Designing a minibinder for a Pasteurellaceae cation transport ATPase

The starting design is a helical minibinder of 84 residues that rests its third and fourth helices against a cation transport ATPase from Pasteurellaceae, possibly a single domain of that protein. All structures and effects on binding described here come from computation, and none from measurement.

Target: MAIKLQLDGLHCSNCVKSVEKVLNAVSGVTQAIVTLENQTAIVEGDVDAEDLIAAVEDIGFEAKLA

Starting design: SEIEDVIDDMADVIKEIDGEVGEIARDMFYRLLNSGELTFDTIVATTREITRLLTERNGDTEETRAAIKRFRKGTRDLIMLINP

A model of the two together, with the target as the first chain:
């Protein structure tokens, strides 16, 4: 059960760490890996995509289902 | 300081919609800053509370959504400033 998100606004490694941290904090997430090169997140766990998108948007980045 | 400048701007953005919520935002962030508790977790939690309160009191309008979007840009700035 993996959700792929397309992110926007990621320009540095600290941005990647911040997004990974907020995604991993969502209830039901078991793993979140953010890749800077193509600005994507792969999120595993029992979680709704809308909760993940909301979490990313809360800290000022854009997210949508890929 | 840069952090204080960002906090003030964030509060001012909210004050354009709701002066009371703007003052709450300023007070919450300055309380965290002055106590040494301005961290990733507390910045995110505070942002969520302020945006929830703004929407609750003012409705889910274009003005409220635009203010929240601008406020969240400030959240991003704060996170970058405290996490070099």

From helix 3, binder F40 lies against target S18 and K21, V44 meets I59, and R48 forms a salt bridge with D58. From helix 4, K69 pairs with target E62, R72 engages E57 and D58, R76 covers G60 and F61, I79 meets I59, and M80 reaches N14 and C15. Mutations are always in the binder, and each design is compared with the parent sequence, the best one so far.

The first design is R72->Q/R76->K. R72 makes a salt bridge with target D58 and a hydrogen bond to the E57 backbone, while R76 lies over G60 and F61. In predicted binding, the variant has the advantage over the parent sequence, and both mutations carry forward. Q72 keeps only a contact with D58, but K76 retains G60 and F61 and adds a hydrogen bond to the G9 backbone. The shorter lysine may suit these loops better, though neither mutation is tested alone.

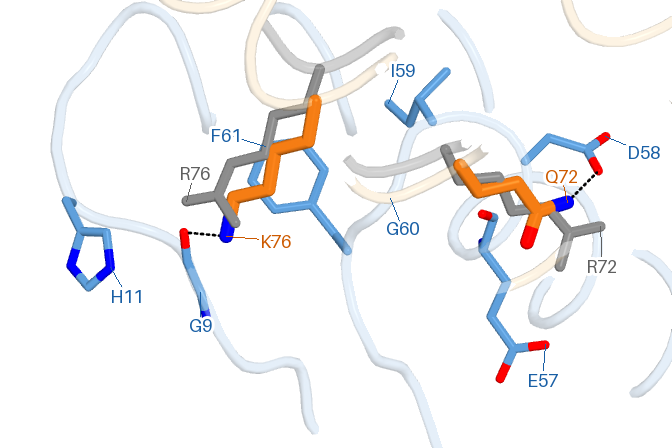
R72->Q/R76->K near target G9 and E57 to F61, with old side chains gray, new ones orange and target residues blue. Here and below, any dashes link polar atoms that lie close in one sampled model; the text follows the consensus of the predictions, so the two can differ.

I17->V/D60->E alters helix 1 and a loop, where neither residue has a lasting contact with the target. The binder is predicted to grip about as well as before, so the parent sequence stays. The new residues also sit clear of the target, which probably explains why these conservative swaps matter little.

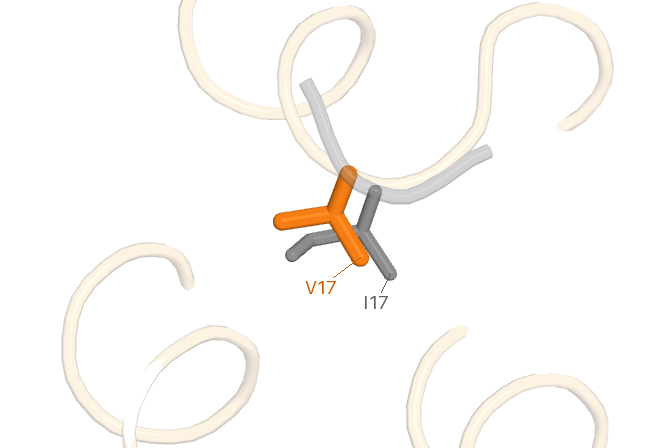
I17->V, with no target residue near enough to draw.

F40->L/I79->F changes two hydrophobic contacts: in the parent sequence, F40 touches target S18, K21 and V22, and I79 touches I59. The pair is predicted to reduce affinity sharply and is dropped. No reliable bound structure emerges. Losing a ring at one site or crowding one into the other could each be responsible.

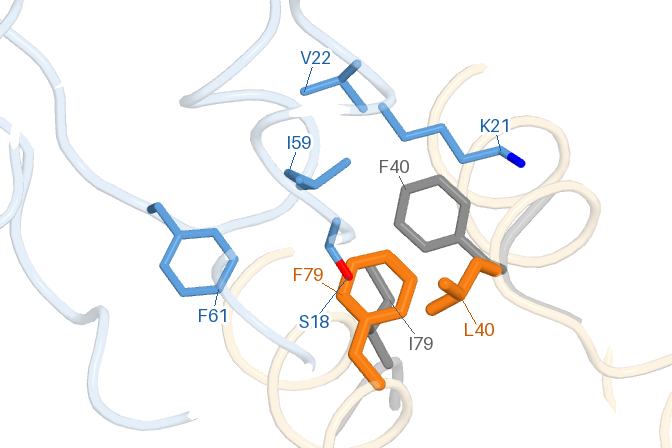
F40->L/I79->F with target S18, K21, V22, I59 and F61.

I79->M changes only the residue facing target I59. Predicted binding favors the parent sequence by a wide margin, and the variant's placement is uncertain. Since methionine is also hydrophobic, the site likely depends on isoleucine's compact, branched shape.

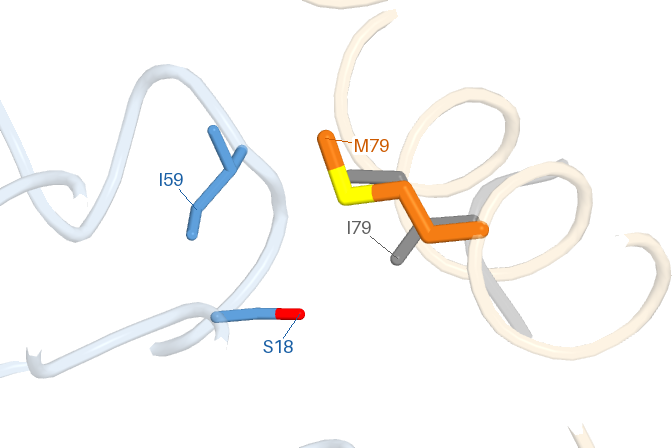
I79->M with target S18 and I59.

F40->M replaces the ring lying across target S18, K21 and V22. With it, the binder is expected to grip much more weakly, and it is set aside. The model finds no convincing arrangement, perhaps because a flexible chain cannot match the ring's broad face against the target helix.

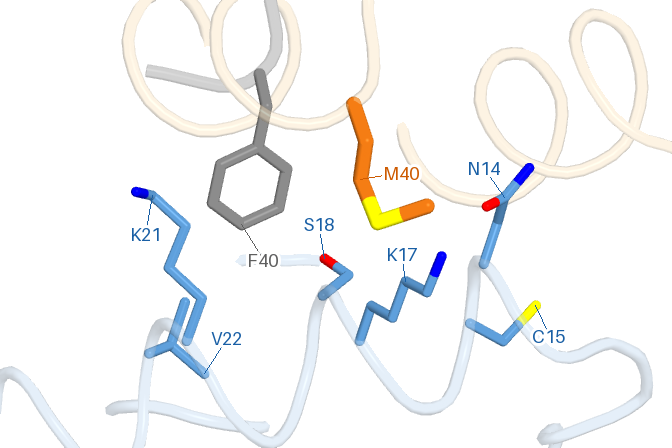
F40->M with target N14, C15, K17, S18, K21 and V22.

In Q72->Y/K76->I, the outgoing glutamine touches target D58, and the lysine bonds to the G9 backbone while covering G60 and F61. The computed effect is a large loss of affinity, so neither is kept. The binding mode becomes unclear. Isoleucine cannot donate lysine's side-chain hydrogen bond, and tyrosine may be too bulky, but their effects cannot be separated.

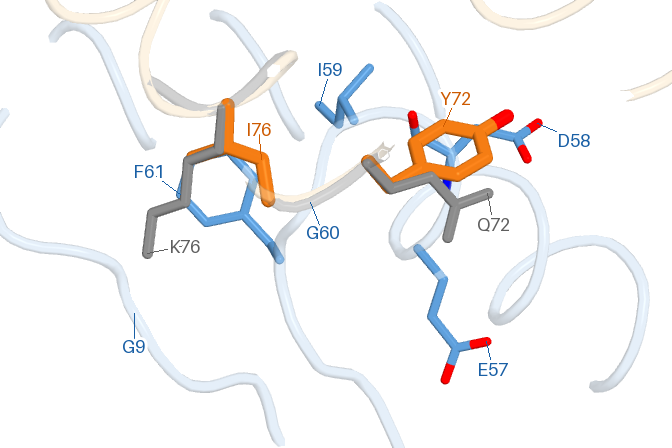
Q72->Y/K76->I laid onto the parent's pose, with target G9 and E57 to F61.

T75->L/M80->W enlarges two helix 4 residues, which contact target I59 and C15 respectively. The parent sequence comes out far ahead in predicted binding. The variant has no dependable docked position, suggesting that at least one site lacks room for the added bulk.

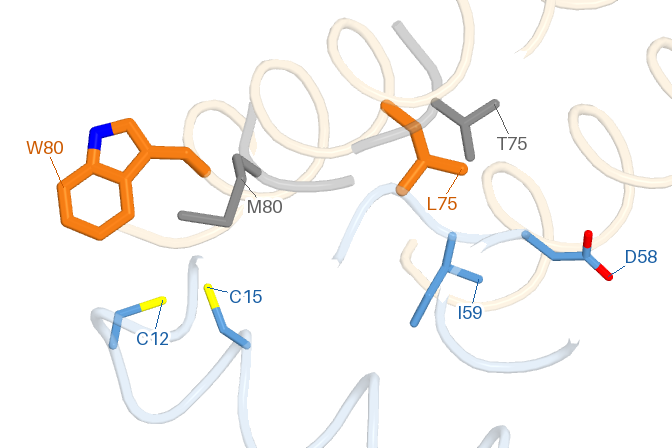
T75->L/M80->W with target C12, C15, D58 and I59.

F40->L/R48->D removes the ring at target S18, K21 and V22 along with the salt bridge to D58. The modelled grip is far weaker, and the design is discarded. Its position on the target is unresolved. An aspartate facing D58 should be repelled, although the leucine could account for the loss by itself.

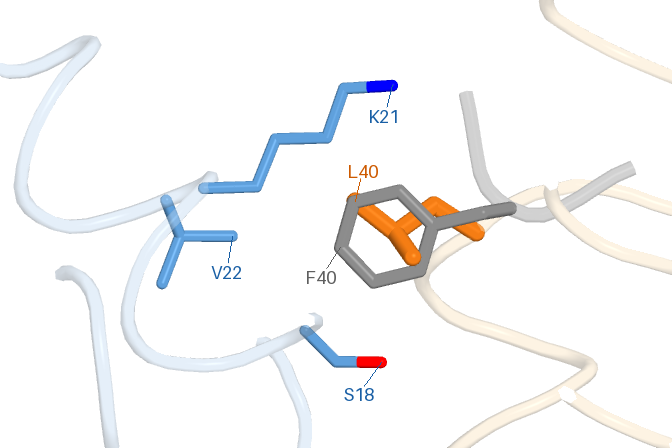
F40->L with target S18, K21 and V22.

R31->T/T51->M changes residues in helices 2 and 3, neither in steady contact with the target. The pair is predicted to enhance affinity greatly and joins the parent sequence. T31 still makes no lasting contact, whereas M51 reaches target D58. Methionine's length plausibly extends the interface, but a contribution from T31 cannot be excluded.

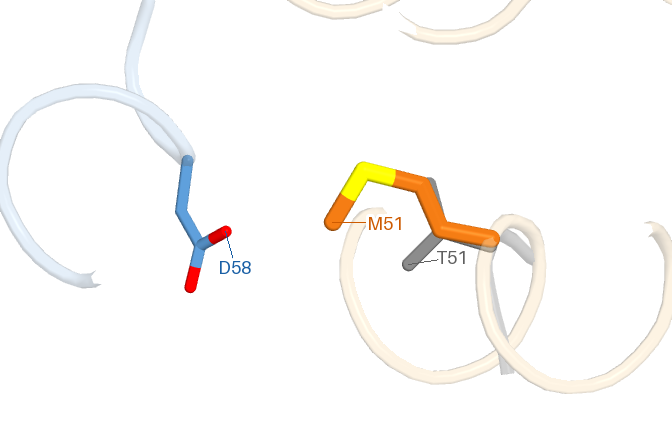
T51->M with target D58.

F40->Q puts a polar amide in place of the ring, which now touches target S18 and K21. The predicted advantage goes to the parent sequence, which stays. Q40 keeps both contacts and hydrogen-bonds to the side chain and backbone of S18, while binder T75 picks up I59. Those bonds may hold the binder in place without making up for the aromatic surface.

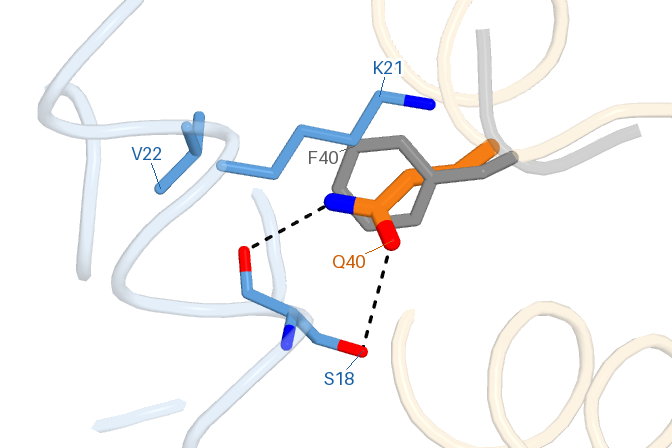
F40->Q with target S18, K21 and V22.

D41->W replaces an aspartate that forms a salt bridge with target K21. The binder is predicted to grip better, and the mutation carries forward. W41 spreads across K21, V22 and A25, although binder V44 loses its contact with I59. Burying this largely nonpolar patch, including the lysine's hydrocarbon stem, is probably worth more than an exposed charge pair.

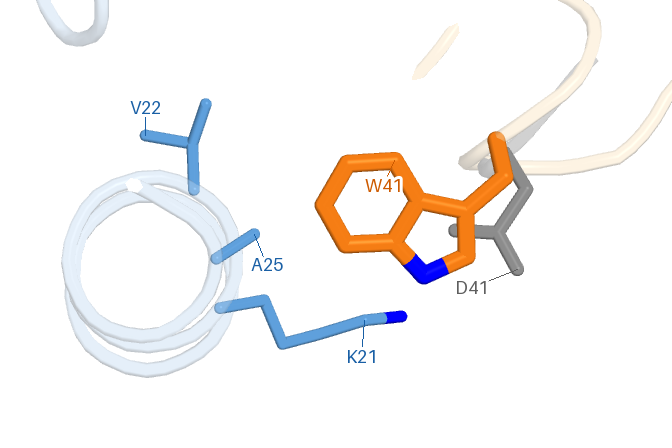
D41->W with target K21, V22 and A25.

F40->M returns, this time beside W41, with the outgoing ring against target S18 and K21. It is computed to be strongly affinity-reducing and is not adopted. Again no trustworthy complex forms, so the neighboring tryptophan apparently cannot stand in for F40.

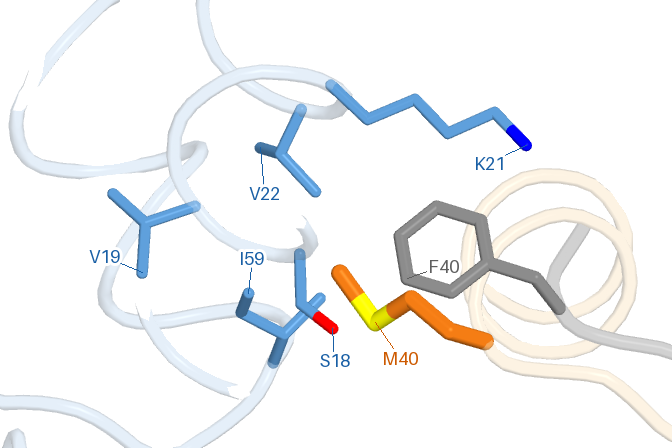
F40->M with target S18, V19, K21, V22 and I59.

F40->I/T47->N replaces the same ring and a threonine that only grazes target D58. On predicted binding, the parent sequence leads by far. The variant cannot be placed with any certainty. Given the other results at position 40, the missing ring is the likelier cause, though N47 may contribute.

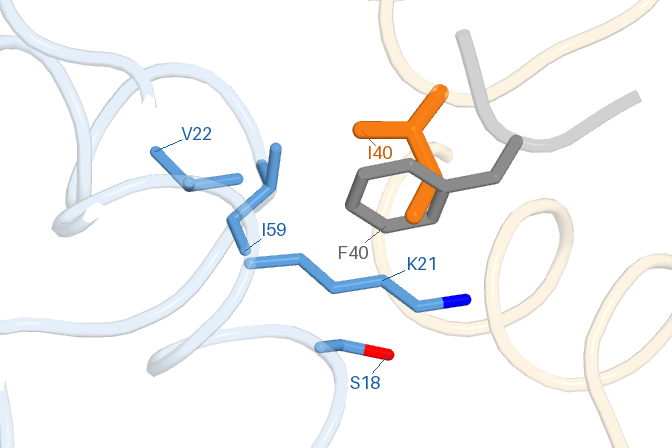
F40->I with target S18, K21, V22 and I59.

K69->M/K76->M exchanges two lysines: K69 pairs with target E57 and E62, and K76 bonds to the G9 backbone over G60 and F61. The expected grip is much poorer, and both mutations are dropped. No well-defined complex remains. Methionine keeps much of lysine's length but lacks its charged amine, which suggests that at least one of these polar links matters.

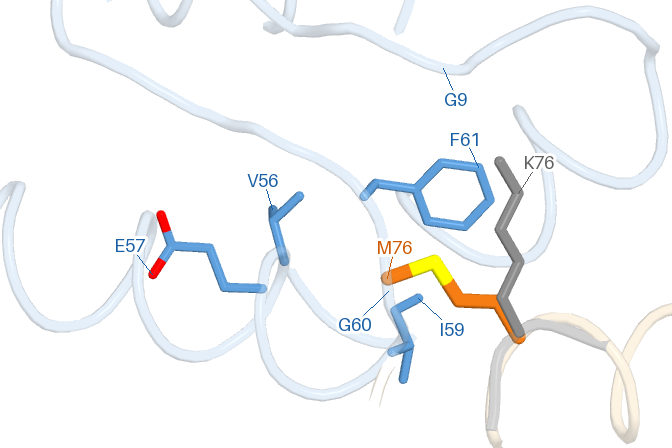
K76->M laid onto the parent's pose, with target G9, V56, E57, I59, G60 and F61.

Q72->E changes a residue that now touches target E57 and D58 and hydrogen-bonds to the E57 backbone. The prediction is a steep fall in affinity, so glutamine stays. The variant finds no settled position. Glutamate is nearly the same shape, so the likely causes are its negative charge beside two acids and the loss of a hydrogen bond donor.

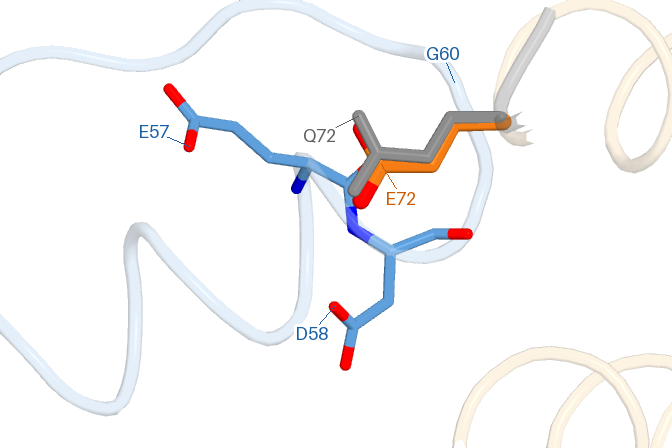
Q72->E laid onto the parent's pose, with target E57, D58 and G60.

W41->M/N83->L replaces the tryptophan covering target K21, V22 and A25 and a loop residue whose backbone bonds to N14. Predicted binding favors the parent sequence, which is retained. M41 just brushes A25, L83 touches N14 without the hydrogen bond, and binder V44 regains I59. Reduced coverage of the target helix probably hurts, though the lost bond may share the blame.

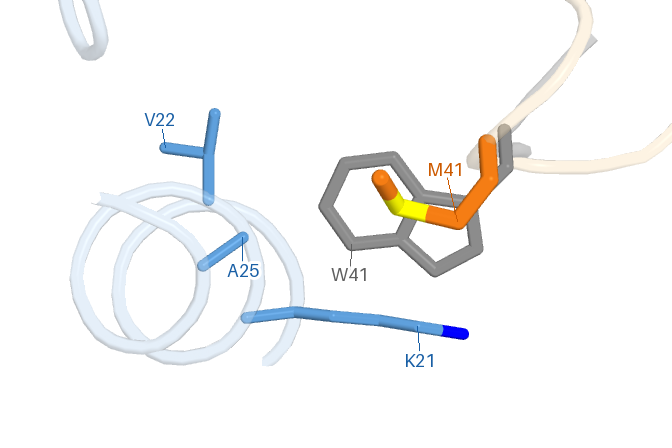
W41->M with target K21, V22 and A25.

The best design overall carries R31->T/D41->W/T51->M/R72->Q/R76->K. It is predicted to bind far better than the starting design, with a confidently modelled interface.

Final design: SEIEDVIDDMADVIKEIDGEVGEIARDMFYTLLNSGELTFWTIVATTREIMRLLTERNGDTEETRAAIKRFQKGTKDLIMLINP

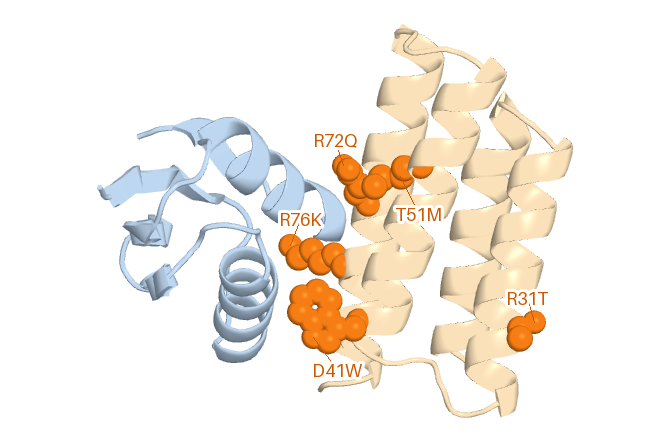
The final complex, with the target pale blue, the binder pale orange and side chains that differ from the start as orange spheres.

The predictions favor two aromatic residues against the target's S18 to A25 helix: binder F40 over S18 and K21, and W41 over K21, V22 and A25. They favor branched I79 against target I59, and the best design also has M51 against D58 and M80 at N14 and C15. Toward the acidic E57, D58 and E62, they favor positive or neutral hydrogen bond donors, here R48, K69 and Q72, while K76 reaches the G9 backbone. Support for M51, M80, R48, K69 and K76 comes only from paired mutations. The predictions argue against losing the ring at 40, methionine at 79 and negative charge at 72, and more tentatively against an acid at 48, extra bulk at 75 and 80, or nonpolar replacements for the lysines at 69 and 76.